Client: My target is a MoaD/ThiS family protein from Gammaproteobacteria: MKIFLSYINNSKTHLKEFEVAEGSTVKDLLEHNEVRHLIKKQQNHDYKIGVNGEILDGKFFPKPDKYRLNEGERVEFYGPLKVDPKENRKKRSS

My starting design is an 85-residue minibinder: QLVLNGMFKERAAFEAAARAALDAAEIVEAVERPPQEFEAPGALHHESFPVRAKDGRRYLFSIGEYEYGDDDEPIIEYSWHLVEQ

Predicted starting complex, target first:
Amino acid sequence: MKIFLSYINNSKTHLKEFEVAEGSTVKDLLEHNEVRHLIKKQQNHDYKIGVNGEILDGKFFPKPDKYRLNEGERVEFYGPLKVDPKENRKKRSS
Amino acid sequence: QLVLNGMFKERAAFEAAARAALDAAEIVEAVERPPQEFEAPGALHHESFPVRAKDGRRYLFSIGEYEYGDDDEPIIEYSWHLVEQ
Repeated sequence: MKIFLSYINNSKTHLKEFEVAEGSTVKDLLEHNEVRHLIKKQQNHDYKIGVNGEILDGKFFPKPDKYRLNEGERVEFYGPLKVDPKENRKKRSS
Repeated sequence: QLVLNGMFKERAAFEAAARAALDAAEIVEAVERPPQEFEAPGALHHESFPVRAKDGRRYLFSIGEYEYGDDDEPIIEYSWHLVEQ
């Protein structure tokens, strides 16, 4: 199963493809050795984990240990907000 | 749990695929969602919408535009995600 990982290197965001077993959770992906090396710094910070822009907080989506990945999904890390949420100013006008 | 998604380098292909997915799921209603309090790496734009299909099934539909790679050759990706609640 093909999964993408978004990670930060030299203050830039990069995207890398991984092959994982069918039925893998987000936690299973994060425990892969290569993934652990890529995200070591991010795991030492207060980052949130998400898939395709949505936080896995156990409310709208299961937490990482229970979210089963699907073909082509992108796992990513969200830093704590340091600026006004209005920085997402492209919020759709109704 | 039904999950559909796609990632595209071209906006037109992204828009066509997202429309086709919404049509295939027979989405008939969308509700505005408050913005999330998070800092997404590389995100230029992200929106999400709780949506409802004709048969009453509920989904979250998400779209985004992301910038990846080094400054000299950045890559733009468009993605969508449709997840049954």

How does it sit?

Consultant: Every structure and binding outcome here is computed, not measured. The binder's strands lie against the target's Glu54, Phe61 and Arg74, while its loops reach the target's Lys12, Thr13, Ile55 and Tyr78.

Client: The first mutant combines E47D and L60E. Glu47 grazes the target's Arg92, and Leu60 rests against its Glu54, Phe60 and Phe61. Does predicted binding go down?

Consultant: Yes, sharply, and no reliable binding arrangement emerges. A carboxylate beside the target's acidic Glu54 and two aromatic rings is the likelier culprit, though the swaps come together.

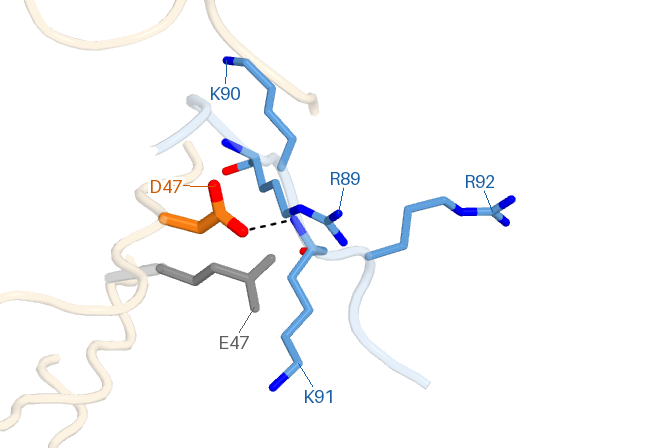
E47D near the target's Lys91 and Arg92, with the old side chain gray, the new one orange and target residues blue. Throughout, dashed lines are the polar contacts of just the one model drawn; a bond that most other predictions lack is treated as absent in the text.

Client: Tyr66 lies against the target's Arg74 and hydrogen-bonds to it. Is Y66K worth pursuing?

Consultant: No, it is predicted to bind worse. The binder shifts, and Lys66 hydrogen-bonds to the target's Ser6 and pairs with Glu76. It also brings a positive charge close to Arg74, which probably outweighs those gains.

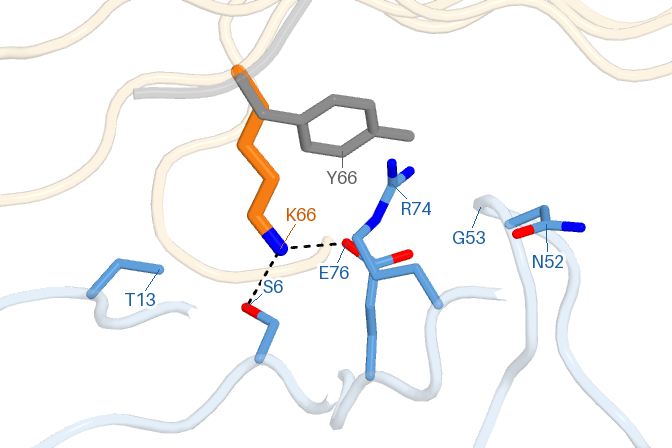
Y66K with the target's Ser6, Arg74 and Glu76.

Client: Gln36 hydrogen-bonds to the target's Gly53 backbone, and His45 touches its Lys90. Would Q36P with H45K raise or lower predicted binding?

Consultant: Neither, most likely. Both positions lose steady contact, but the binder shifts and its His81 finds new hydrogen bonds, which may compensate.

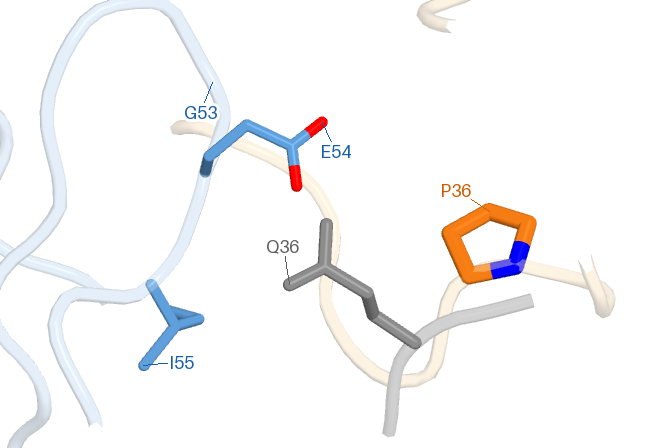
Q36P beside the target's Gly53, Glu54 and Ile55.

Client: His46 hydrogen-bonds to the target's Gly53 backbone and Glu54. His81 touches the target's Asn52 and hydrogen-bonds to Tyr67 and Glu73. Does H46Y with H81R weaken or strengthen modelled binding?

Consultant: It strengthens predicted binding, and this mutant becomes the running best. Tyr46 still lies on the target's Gly53 and bonds to Glu54. Arg81 keeps the Asn52 and Tyr67 contacts, reaches the target's Val51 backbone and forms a salt bridge with Glu73. Arginine's length and charge plausibly help, but either swap could contribute.

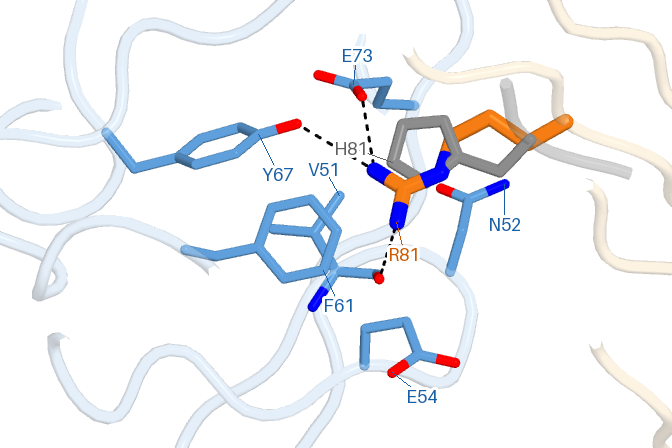
H81R among the target's Val51, Asn52, Tyr67 and Glu73.

Client: Met7 sits against the target's Phe4 and Leu15, and Phe38 against its Ile55 and Tyr78. True or false: M7L with F38V is expected to favor binding.

Consultant: False; predicted binding falls steeply, with no dependable placement. Both replacements are hydrophobic but shorter, so they may not reach those patches.

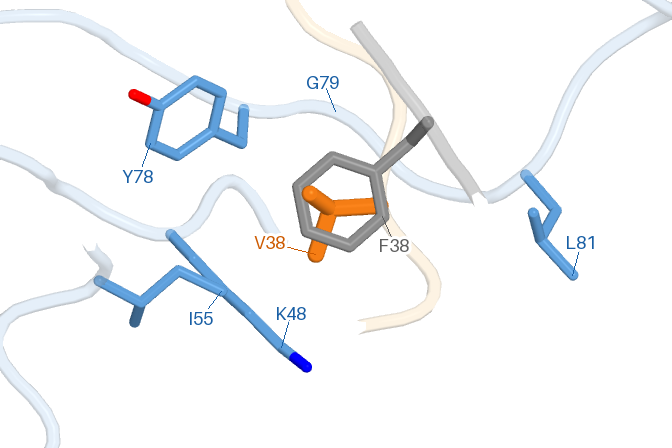
F38V near the target's Ile55 and Tyr78.

Client: Asn5 hydrogen-bonds to the target's Glu71 backbone and touches Gly72, while Tyr46 meets its Gly53 and Glu54. After N5Y and Y46I, does computed binding drop?

Consultant: Yes, heavily, and the prediction settles on no clear complex. Isoleucine cannot hydrogen-bond to Glu54, and tyrosine may crowd the target's Glu71 loop. Either could be responsible.

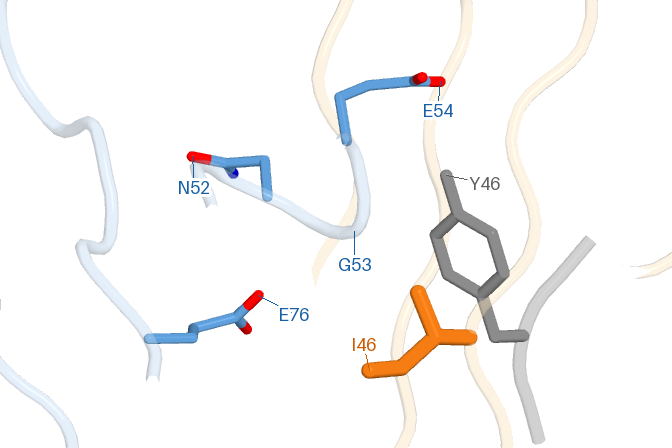
Y46I beside the target's Gly53 and Glu54.

Client: Ala40 touches the target's Tyr78, and Tyr68 covers its Thr13, His14 and Leu15. Is A40Y with Y68N worth pursuing?

Consultant: No, expected binding is far worse, and the binder has no convincing position. One swap adds bulk where space may be tight, and the other removes a broad ring from the target's strand.

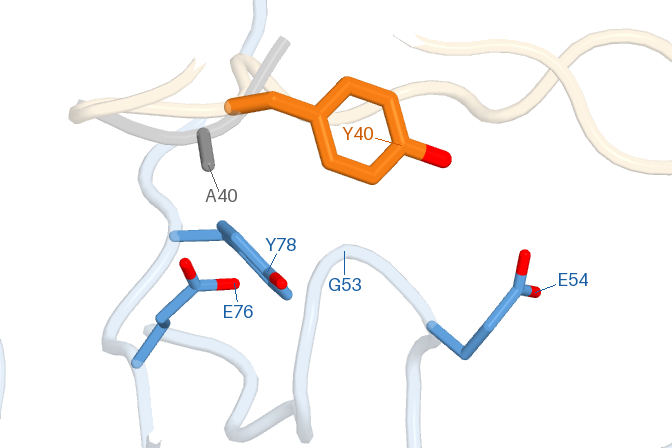
A40Y near the target's Glu76 and Tyr78.

Client: Phe49 leans on the target's Arg92. Would F49L raise or lower expected binding?

Consultant: Neither; predicted binding holds about level. Leu49 makes no lasting contact, suggesting that this touch on the target's tail matters little.

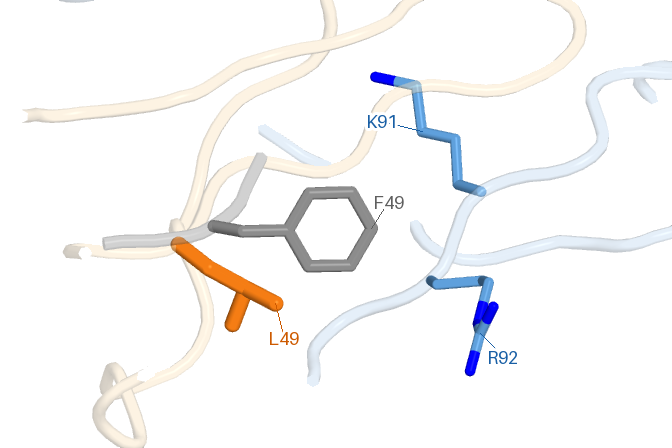
F49L with the target's Lys91 and Arg92.

Client: Back to Asn5, at the target's Glu71 backbone and Gly72. Does N5K alone weaken or strengthen modelled binding?

Consultant: It greatly weakens predicted binding, leaving no trustworthy fit despite the acidic residues nearby. Both lysine and tyrosine are larger than asparagine, so a compact side chain bonding to the backbone seems to matter.

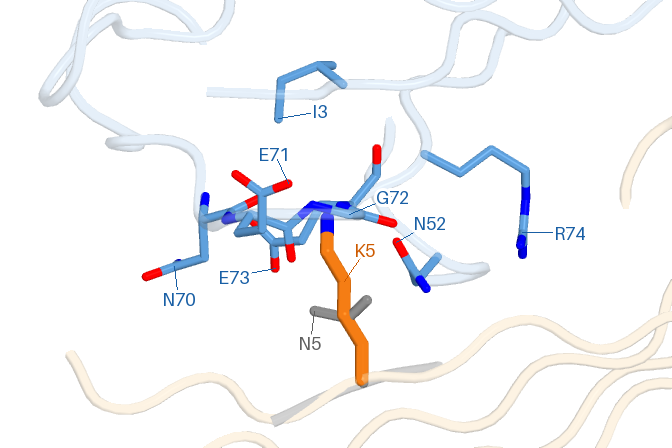
N5K laid onto the earlier design's pose, near the target's Glu71, Gly72 and Glu73.

Client: Gly42 hydrogen-bonds through its backbone to the target's Thr13. True or false: G42L is expected to favor binding.

Consultant: False; it is predicted to hurt badly, and docking becomes uncertain. Leucine may crowd the target or disallow a loop shape that glycine permits.

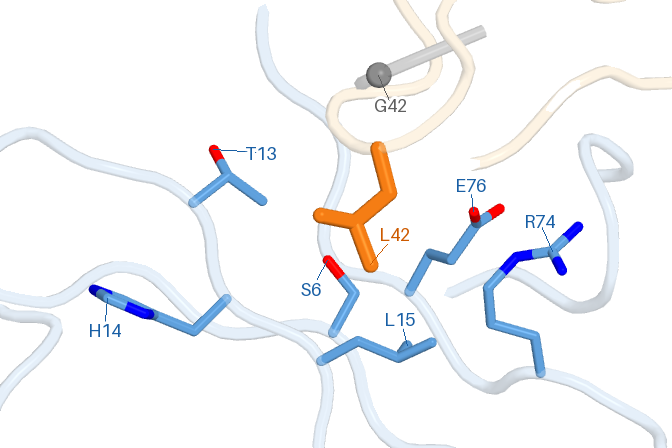
G42L near the target's Ser6, Thr13 and Leu15.

Client: Arg33 forms a salt bridge with the target's Glu54, and Val83 touches its Phe61. With R33A and V83L, does computed binding go down?

Consultant: Yes, a long way, with no credible complex predicted. Alanine cannot pair with Glu54, and leucine may fit poorly against Phe61, but their effects cannot be separated.

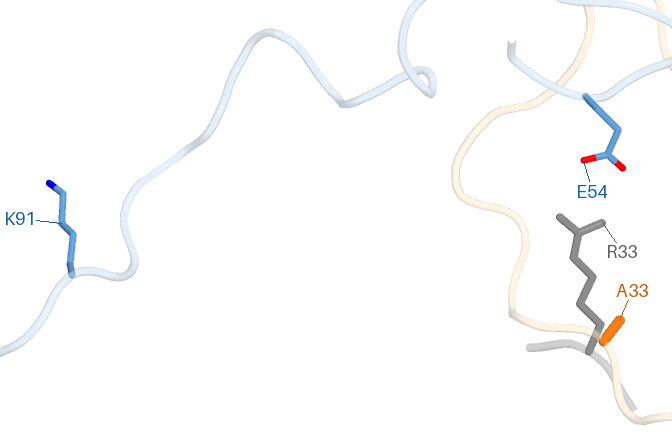
R33A with the target's Glu54 and Lys91.

Client: Neither Ala30 nor Glu32 consistently touches the target. Is A30Y with E32A worth pursuing?

Consultant: Not for binding, which is predicted to stay about the same. The new residues also remain off the interface.

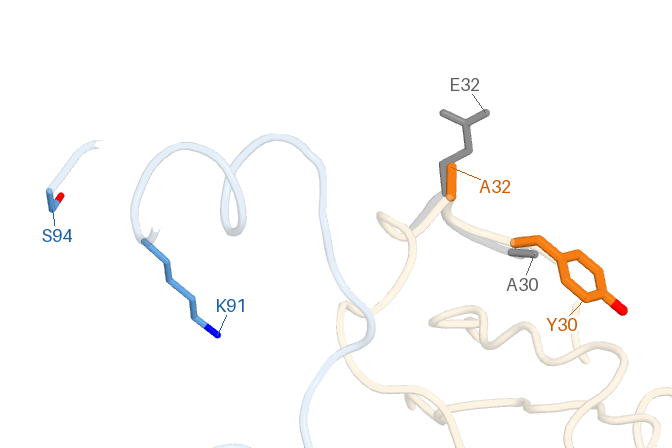
A30Y and E32A with the target's Lys91 and Ser94.

Client: Leu60 now rests on the target's Glu54 and Phe61. Would L60Q raise or lower predicted binding?

Consultant: It is expected to lower it greatly. Gln60 retains only the Phe61 contact. Glutamine is uncharged, so this result and the earlier glutamate suggest that the site needs a nonpolar side chain.

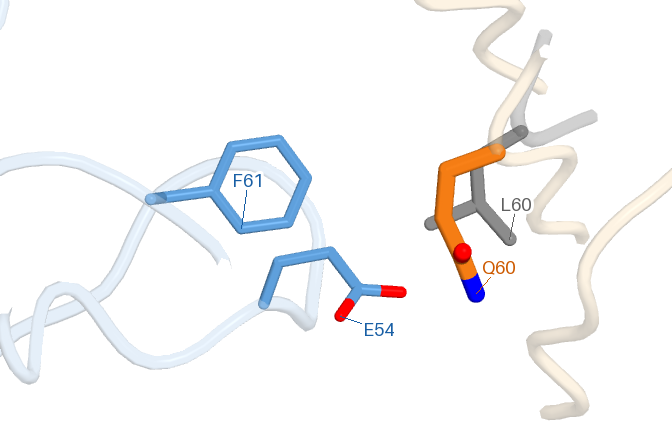
L60Q against the target's Glu54 and Phe61.

Client: Asp71 pairs with the target's Lys12, and Arg81 engages its Val51, Asn52, Tyr67 and Glu73. Does D71Q with R81Y weaken or strengthen expected binding?

Consultant: It weakens modelled binding. The binder shifts, Gln71 only brushes Lys12, and Tyr81 touches the target's Asn52 and hydrogen-bonds to Arg74. Losing both salt bridges is a likely cause.

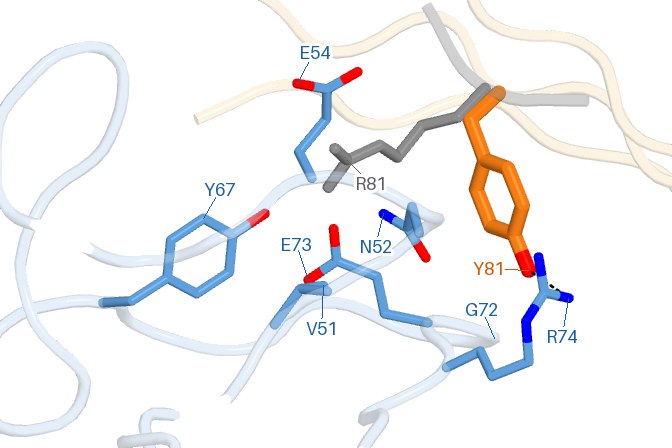
R81Y among the target's Asn52, Glu73 and Arg74.

Client: Phe38 lies on the target's Ile55 and Tyr78. True or false: F38Y is expected to favor binding.

Consultant: True, by prediction, and this mutant becomes the running best. Tyr38 keeps the aromatic packing that valine would struggle to supply. Its contacts are unchanged, so they do not explain the gain.

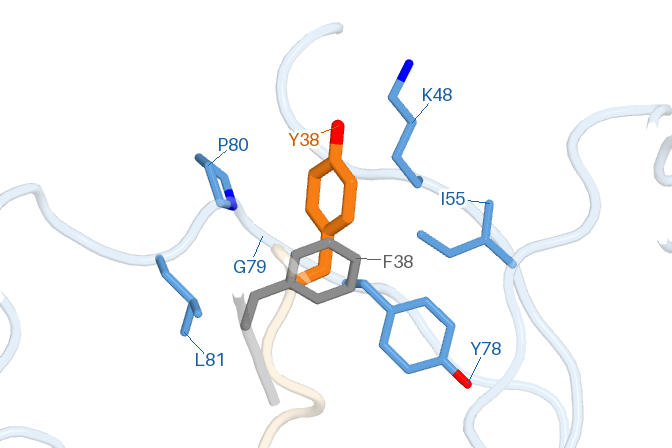
F38Y with the target's Lys48, Ile55 and Tyr78.

Client: Ala43 and Pro50 have no regular contact with the target. After A43E and P50F, does computed binding fall?

Consultant: No, predicted binding rises, and both swaps join the running best. Glu43 stays clear of the target, while Phe50 meets the target's Phe60. That aromatic contact may outweigh the hydrogen bonds lost from the binder's Tyr46 and Ser48, though neither swap is tested alone.

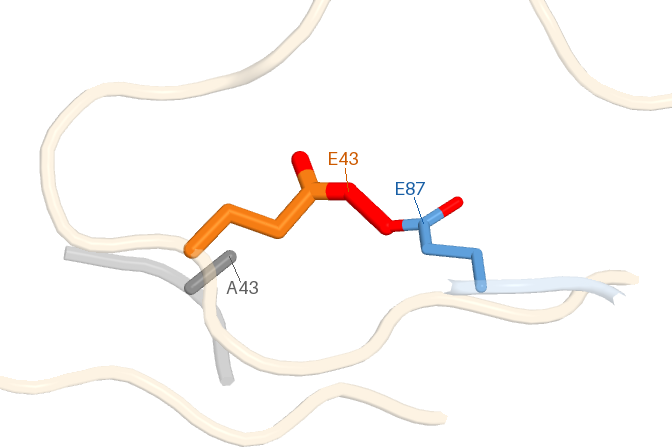
A43E with the target's Glu87.

Client: Arg81 still holds the target's Val51, Asn52, Tyr67 and Glu73, and Gln85 touches its Phe60. Is R81Q with Q85W worth pursuing?

Consultant: No, it is expected to bind worse. Trp85 touches the same ring, but Gln81 keeps only Asn52. A new salt bridge from the binder's Glu39 to the target's Lys82 apparently cannot compensate. Both mutants that remove Arg81 fare worse, although each carries a second swap.

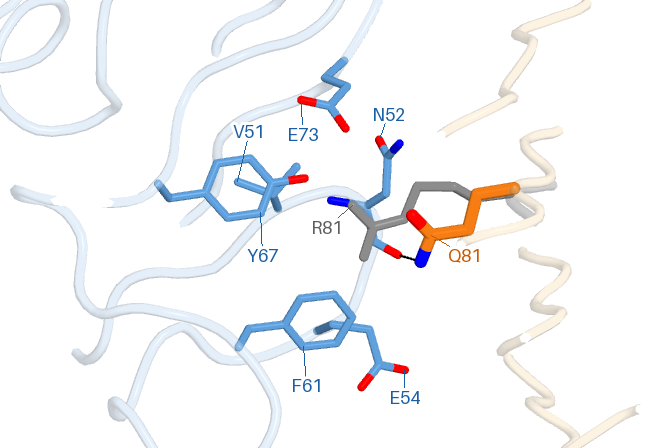
R81Q among the target's Val51, Asn52, Tyr67 and Glu73.

Client: Which design is best overall?

Consultant: The one carrying F38Y, A43E, H46Y, P50F and H81R, which is predicted to bind far better than the start, with a confidently modelled interface: QLVLNGMFKERAAFEAAARAALDAAEIVEAVERPPQEYEAPGELHYESFFVRAKDGRRYLFSIGEYEYGDDDEPIIEYSWRLVEQ

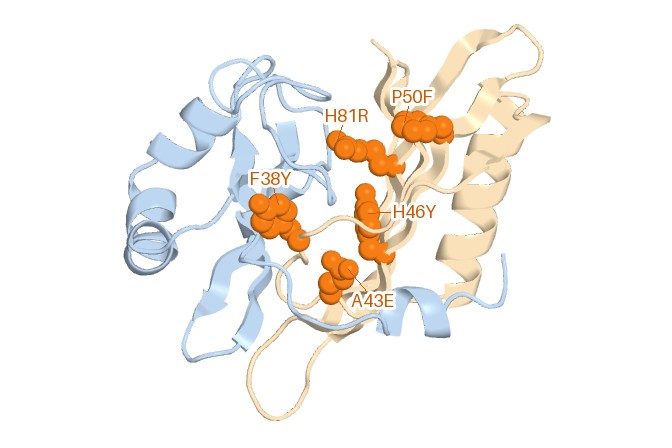
The final complex, with the target pale blue, the binder pale orange and side chains that differ from the start as orange spheres.

Client: What does this target want from a binder?

Consultant: The predictions favor nonpolar cover for its aromatic patches: binder Leu60, Phe50 and Val83 over the target's Phe60 and Phe61, and Tyr38 on its Ile55 and Tyr78. They favor binder Tyr66 against the target's Arg74, and Tyr46 bonding to its Glu54. The best design also keeps Met7 and Tyr68 around the target's Leu15.

Opposite charges appear useful, with binder Arg81, Arg33 and Asp71 meeting the target's Glu73, Glu54 and Lys12 respectively, though that evidence comes from paired swaps. Where the binder hugs the target, the predictions favor compact residues, notably Asn5 and Gly42.

In the binder, they argue against polar residues at 60, lysine at 66 and bulk at 5, 42 and possibly 40, while positions 30, 32, 36, 45 and 49 tolerate the swaps tried.